Substitutions in a minibinder modeled against an actinomycete helix-turn-helix protein

A lone histidine, set in a short helical stretch among hydrophobic and charged neighbors, distinguished the site examined on the target, a helix-turn-helix protein from Actinomycetes. The binder was a 78-residue miniprotein with three helices. All structures and effects on binding were computed, and none was tested experimentally.

Target sequence: MADEPSIADVVLHPVRLRIVQQLGGRSLTTAQLRAALPDVTQATLYRHVATLVDAGILTVVEERRVRGAVERTLALGDRMAHVDREELRRVDASQLRTAFLTFLGEVAADFDRFVAGDPGLRDYSGFARTALYVDAEDLARIQAGLAELLSPFFAPRGERRRVMLATVLTPDTDPAADTDPAVDTADRRTPDPEV

Starting binder: NEEYIKKLKELAKKLIALRIKIAKNGDKFTPEDLEEWQKLMKEAIKTYRELASSGKVTEEDVRLSWYLMGIITGFFFF

In silico complex, binder last:
């Protein structure tokens, strides 16, 4: 009955999702990964790394012997590109909520480290919420625009500072919001009209 | 739209392979690695634009293309 678990089933574990997120766009040694996740015990971390490697979600790109121990360097593996619509459909509400809260936890952790450090870095920080009124075609246009806008900055370049940009789209499912009339900006009623 | 999604999957695979190659070279980017990365990113941007202008974009297309954008850009999350 049970077949090979989907990528989502393997990745959407809270610890494993954090591991995968750390390896986005880079490789890390197991020591560096442990330093990035200090609240996870070594035994727990290595078990989850083994699960991800066995599933092809991570790959070992190098092994070195350091003082009699083997140090591994990890990167994302090929399996990450083999997601289809069916696998995404299998993500239920509980899994999605857990993944989103894990994602927000990593964003919060990044922010806490930043704010505890050098005040001069605050110019690199900001957050906002904005309502957008879109259909699927509009979202695809936004994707294309973001990819184009951000593309020059994805690879390391000289002494550029690494910043983390997190994006969140949450549909507004309040029934009243879908059908509200457009807000007319010309309807400003001053209490003291020109008399 | 299957053709654009298939192309994005191929690009995601190539970007993963490139990052693995760089990692095996001690995380040292060669000029050739940077050129290949830029080429793949330009192709990805073109594919996203074509998907956006296809006139037949579904919500499932958008969801899958966001996931693939995460893989391609290295900012991946579900």
């Amino acid at each position: 009955m049970a077949d090979e678990p989907s990528i989502a089933d393997v990745v959407l574990h809270p610890v494993r999702l954090r591991i995968v997120q750390q390896l986005g766009g880079r490789s890390l040694t197991t020591a560096q990964l442990r330093a990035a996740l200090p609240d996870v015990t070594q035994a727990t971390l290595y078990r989850h790394v083994a699960t991800l490697v066995d599933a092809g979600i991570l790959t070992v790109v190098e092994e070195r012997r350091v003082r009699g121990a083997v140090e591994r360097t990890l990167a994302l593996g090929d399996r990450m590109a083999h997601v289809d619509r069916e696998e995404l459909r299998r993500v239920d509400a509980s899994q999605l909520r857990t993944a989103f809260l894990t994602f927000l936890g990593e964003v919060a952790a990044d922010f806490d480290r930043f704010v505890a450090g050098d005040p001069g870095l605050r110019d690199y920080s900001g957050f906002a919420r904005t309502a957008l009124y879109v259909d699927a075609e509009d979202l695809a246009r936004i994707q294309a625009g973001l990819a184009e806008l951000l593309s020059p900055f994805f690879a390391p370049r000289g002494e550029r500072r690494r910043v983390m940009l997190a994006t969140v789209l949450t549909p507004d499912t309040d029934p009243a919001a879908d059908t509200d009339p457009a807000v007319d900006t010309a309807d400003r009623r001053t209490p003291d009209p020109e008399v | 739209n299957e053709e654009y999604i298939k192309k994005l999957k191929e690009l995601a695979k190539k970007l993963i392979a490139l990052r693995i190659k760089i990692a095996k070279n001690g995380d040292k980017f060669t000029p050739e690695d940077l050129e290949e990365w830029q080429k793949l990113m330009k192709e990805a941007i073109k594919t996203y634009r074509e998907l956006a202008s296809s006139g037949k974009v579904t919500e499932e297309d958008v969801r899958l293309s966001w996931y693939l954008m995460g893989i391609i850009t290295g900012f991946f999350f579900f």

The starting design could not be placed reliably on the target. Each candidate was made from the best design so far and compared with it. All substitutions were in the binder.

The first candidate combined K24->R in helix 1 with F77->W in the C-terminal tail, and the model suggested that affinity stayed about where it was. R24 lay against target V61, while the larger ring of W77 found no consistent partner. The starting design was kept.

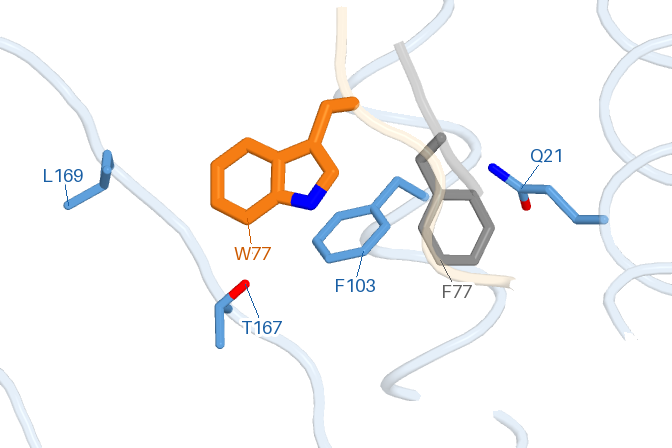
F77->W near target Q21, F103, T167 and L169, with the old side chain in gray, the new one in orange and target residues in blue. Each close-up shows one of several predicted models, with close polar atoms joined by dashes; some don't hold up in repeat predictions, and the text doesn't count them.

With E59->Y and Y67->W, both in helix 3, the binder was expected to bind about as well as the starting design. Y59 rested on target D135, A136 and L139. W67 met target I7, M80, V83 and L88 and hydrogen-bonded to the M80 backbone. These plausible contacts brought no clear advantage, and the pair was set aside.

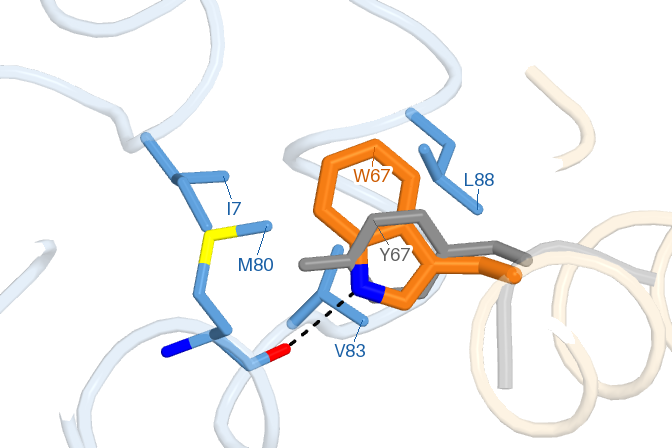
Y67->W with target I7, M80, V83 and L88.

Following E60->Y and Y67->R, also in helix 3, the target was predicted to be bound less well. No reliable pose emerged to explain this, although a charged arginine would seem ill suited to the hydrophobic patch that W67 had reached. Neither substitution was kept.

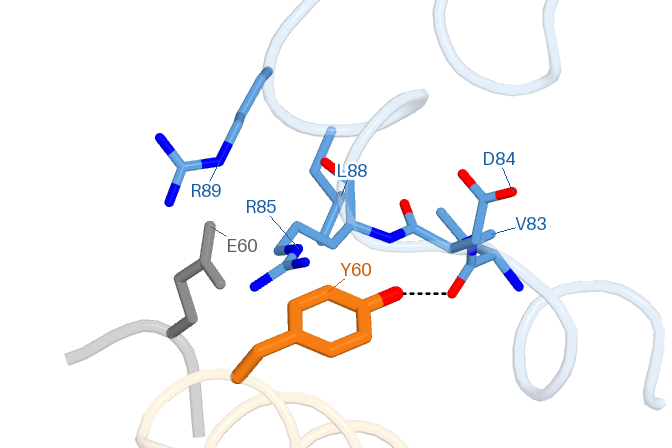
E60->Y near target V83, D84, R85, L88 and R89.

Pairing E59->Y with R63->M in helix 3 raised predicted affinity over the starting design. Y59 again covered target D135, A136 and L139, and M63 leaned on target L88. Uncharged side chains may suit these partly hydrophobic surfaces better than the glutamate and arginine they replaced. This candidate became the best design so far.

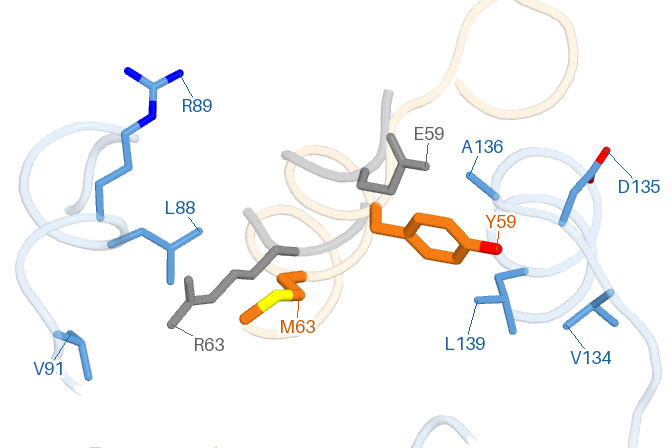
E59->Y and R63->M with target L88, R89, D135, A136 and L139.

The next candidate carried V57->G in the loop before helix 3, with Y59->W and Y67->F in the helix, and was computed to be strongly destabilizing for binding. V57 had touched target A136 and A140, Y59 had covered the adjacent patch, and Y67 had hydrogen-bonded to the target M80 backbone. The pose was no longer dependable. Losing the valine side chain or the Y67 hydroxyl, or enlarging the ring at 59, could each have contributed. The set was discarded.

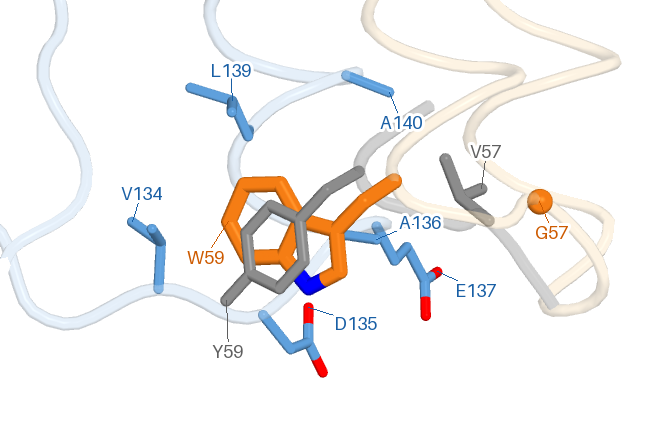
Y59->W and V57->G near target D135, A136, L139 and A140.

K13->R and I20->M in helix 1, with M69->L in helix 3, likely made the binder neither tighter nor looser in the model. R13 added a hydrogen bond to target H82, and M20 reached target G77 as well as T59 and V61. However, L69 only grazed target Q143 and A147, where methionine had also reached L146, and the backbone of binder S65 lost its bond to Q143. Gains and losses may have canceled, and none of the substitutions was retained.

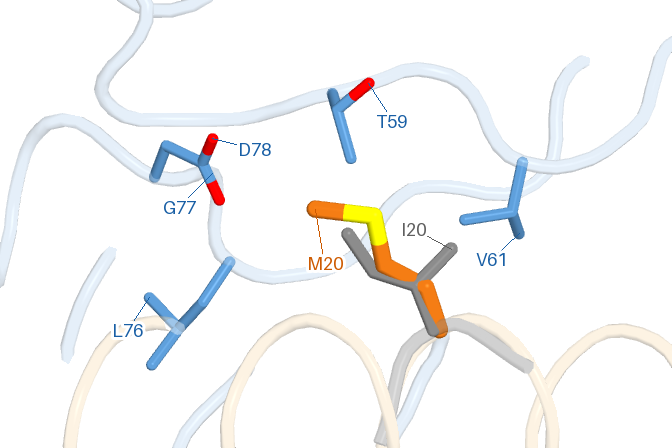
I20->M with target T59, V61 and G77.

For F75->Y and F77->L in the tail, the model suggested essentially unchanged affinity. Position 75 moved from target F154 and L165 to M164, while position 77 left target V20 and G24 for faint contact with F103 and T167. The tail appeared able to rearrange at little cost, and the best design so far stood.

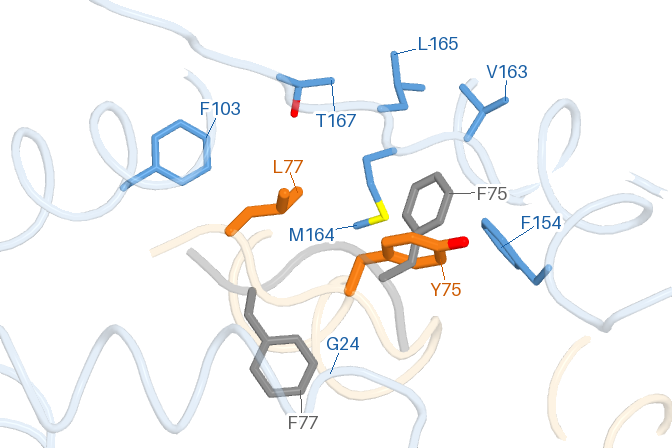
F75->Y and F77->L with target G24, F103, F154, M164, L165 and T167.

The candidate with F29->Y, in the loop after helix 1, and I45->V, in helix 2, was expected to bind more tightly. Y29 touched target P156 more lightly than phenylalanine had, and V45 stayed on target A147 and E148. Elsewhere, binder V62 gained target A140 and binder F76 gained A155 and P156, while F75 and F78 lost contacts. The local changes did not explain the benefit, which may have reflected a shift in seating. Both substitutions were carried forward.

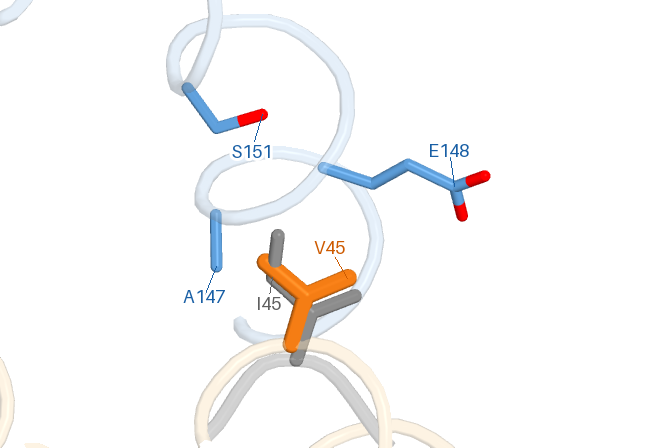
I45->V with target A147, E148 and S151.

Following W37->H in helix 2 and F76->P and F77->S in the tail, the target was predicted to be bound better again. H37 preserved contact with target F154 and A155 using a smaller ring. Position 76 moved from target A155 and P156 to V20, L76 and M80. Position 77 gave up target G24, M164 and a backbone bond with G25 to lie on F103, and binder D27 gained a hydrogen bond to the target S27 backbone. Less bulk, or the stiffness of proline, may have helped the tail settle. All three substitutions were adopted.

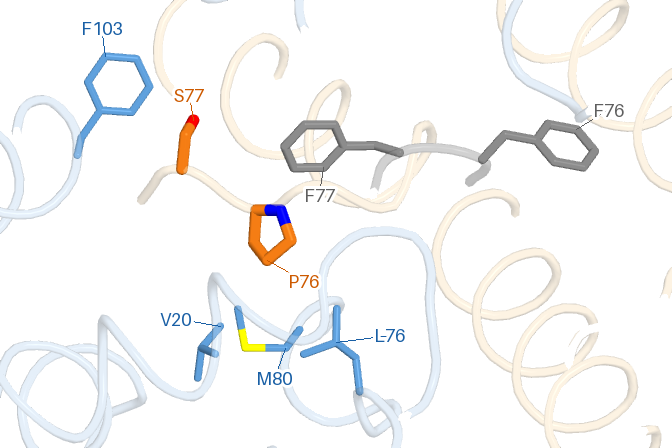
F76->P and F77->S with target V20, L76, M80 and F103, the old binder superimposed on the new pose.

E2->N and K13->N in helix 1, together with L64->F in helix 3, lowered predicted affinity. N2 lost the salt bridge to target R85, and the short N13 only brushed target H82 and its neighbors. F64 spread from target V83 and L88 onto D84 and R85, but binder M63 lost L88 and binder K9 lost its bond to the V83 backbone. The wider ring apparently did not offset these losses, and the candidate was dropped.

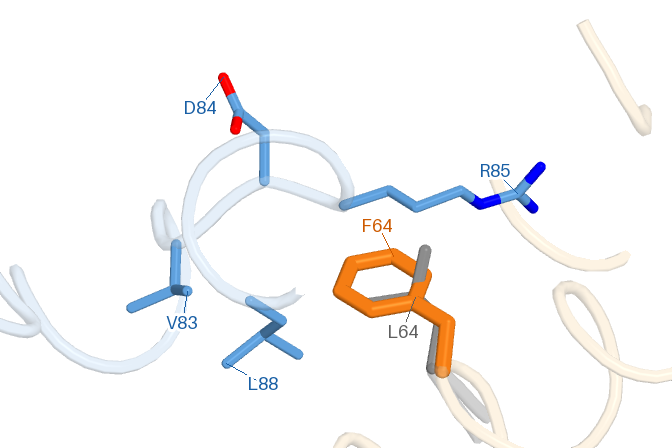
L64->F with target V83, D84, R85 and L88.

D27->V in the first loop and D61->N in helix 3 were computed to be sharply destabilizing for binding. Valine could not reproduce the hydrogen bonds from D27 to target S27 and its backbone. N61 still hydrogen-bonded to target R85 but lacked the charge for a salt bridge. Either lost carboxylate could have mattered, and both aspartates were retained.

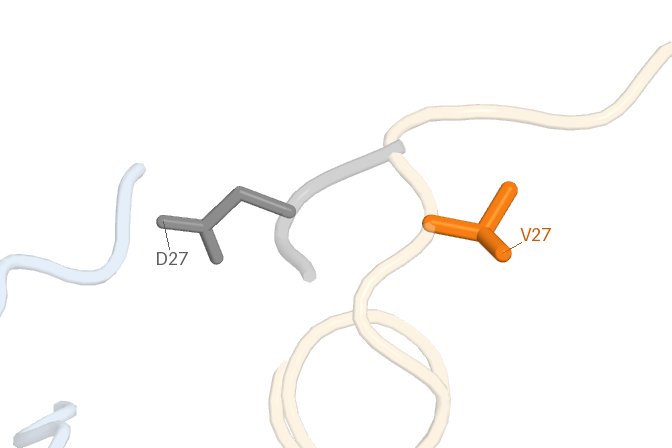
D27->V, with the old binder superimposed on the new pose and no target residue close enough to be drawn.

K9->E in helix 1, with D61->S and L64->G in helix 3, made for a much looser binder in the model. E9 still bonded to the target V83 backbone and also touched H82. S61 lost the salt bridge to target R85, however, and G64 lost L88 and scarcely reached V83. Glycine may also have weakened the helix. The set was rejected.

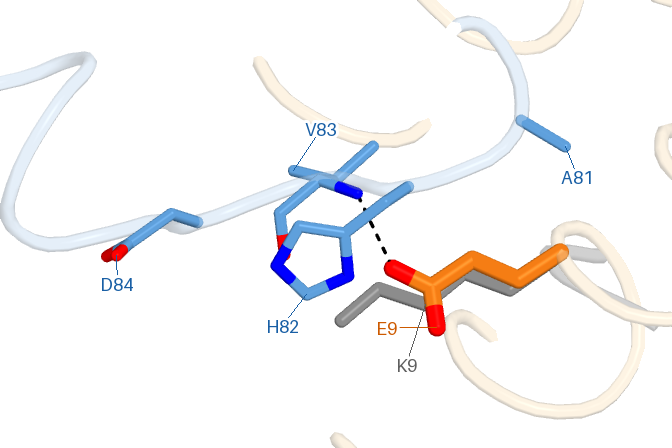
K9->E with target A81, H82, V83 and D84.

The model suggested that K9->R and L64->I, at two of the same positions, left affinity higher than before. R9 hydrogen-bonded to the backbones of both target A81 and V83, where lysine had bonded only to V83, consistent with the wider span of arginine's donor groups. I64 kept target L88 and exchanged V83 for D84, while binder F78 gained target V11 and V83. The pair was carried forward, with the individual contributions unresolved.

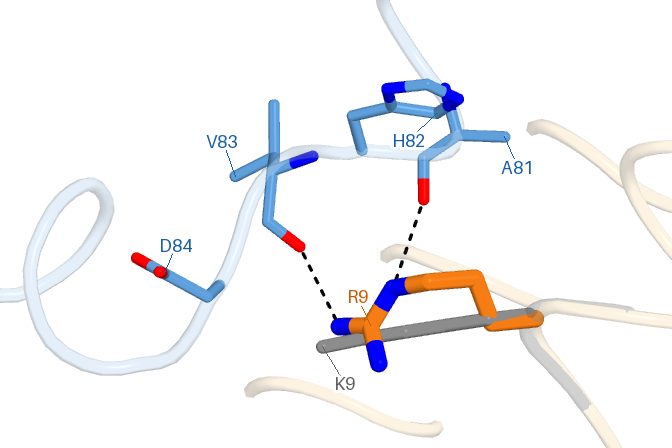
K9->R with target A81, H82, V83 and D84.

The candidate with D27->N in the first loop and Y59->L and T73->S in helix 3 was expected to bind less tightly. N27 kept a hydrogen bond to target S27 but lost the backbone bond and contact with R26. L59 reached only target A136, giving up D135 and L139, whereas S73 stayed on target F154. Thinner contact at 27 and 59 was a plausible cause, and the substitutions were not kept.

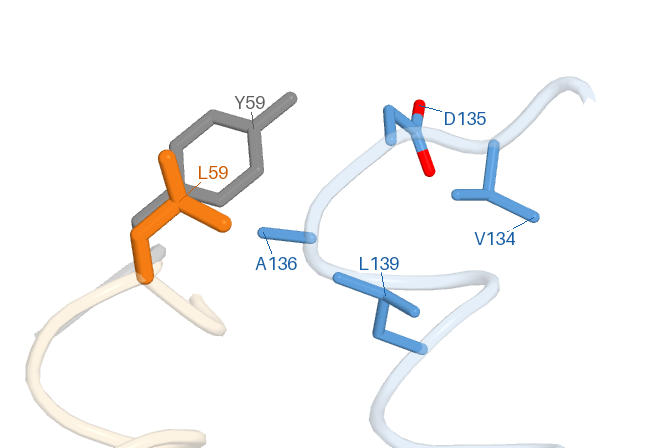
Y59->L with target V134, D135, A136 and L139.

Following K13->E in helix 1 and D61->R and M69->L in helix 3, the target was predicted to be bound far worse. E13 maintained the hydrogen bond and packing with target H82, and L69 again only grazed target Q143 and A147. R61 lost the salt bridge and put a positive charge near target R85. This reversal was the likeliest cause, though it was not tested alone, and the candidate was discarded.

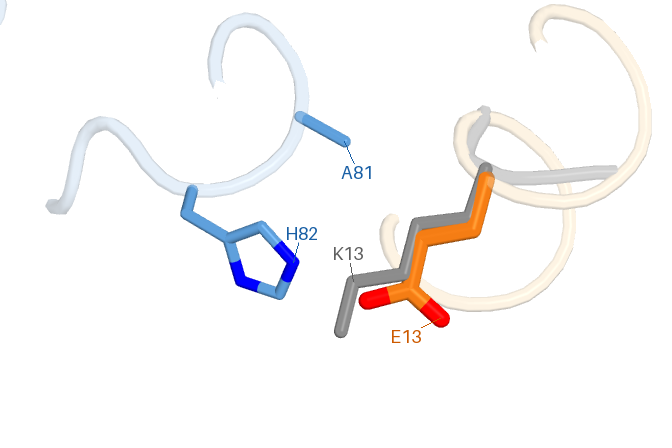
K13->E with target A81 and H82.

A52->G in helix 2 and S65->A in helix 3 greatly lowered predicted affinity. A52 had fitted against target A140 and R141, whereas glycine only skimmed E137 and A140. A65 lost both the side-chain and backbone hydrogen bonds that serine had made to target Q143. These small residues appeared to support a close fit against that target helix, and both were left unchanged.

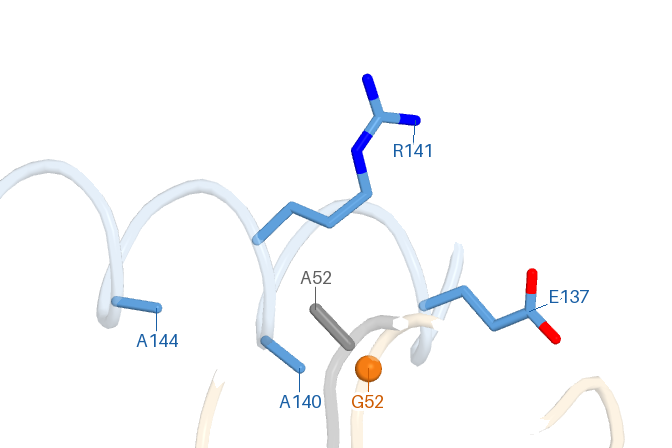
A52->G with target E137, A140, R141 and A144.

The best design overall carried K9->R, F29->Y, W37->H, I45->V, E59->Y, R63->M, L64->I, F76->P and F77->S. It had a confidently modeled interface and was predicted to bind far better than the starting design.

Final binder: NEEYIKKLRELAKKLIALRIKIAKNGDKYTPEDLEEHQKLMKEAVKTYRELASSGKVTYEDVMISWYLMGIITGFPSF

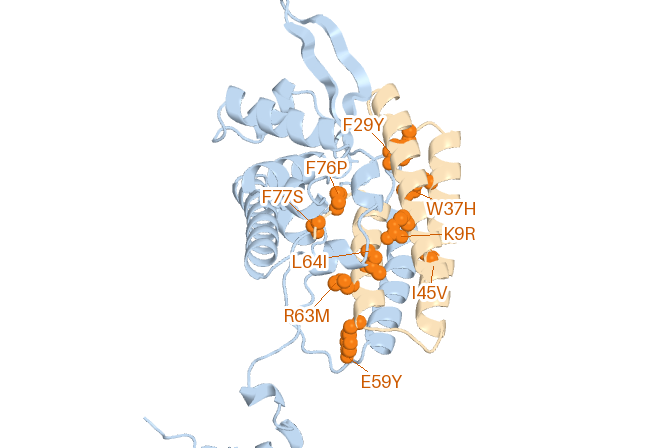
The final complex, with the target in pale blue, the binder in pale orange and side chains differing from the start as orange spheres.

Because substitutions were tested in groups, preferences at single positions remained inferences. The predictions favored acidic binder residues at 2, 60 and especially 61, facing target R85. They also favored hydrogen bonds from binder R9 to the target A81 and V83 backbones, D27 to target S27, S65 to target Q143 and Y67 to the target M80 backbone, with a long side chain at 13 beside target H82. Binder M63, I64, Y67 and F78 supplied hydrophobic cover around target L88, while A52, V57, Y59 and V62 fitted the surface from target D135 to R141. The tail did not appear to need large rings at 76 or 77. The predictions argued against removing or reversing the charge at 61, replacing the aspartate at 27 or the tyrosine at 59, losing the hydroxyl at 65 or 67, and introducing glycine at 52, 57 or 64.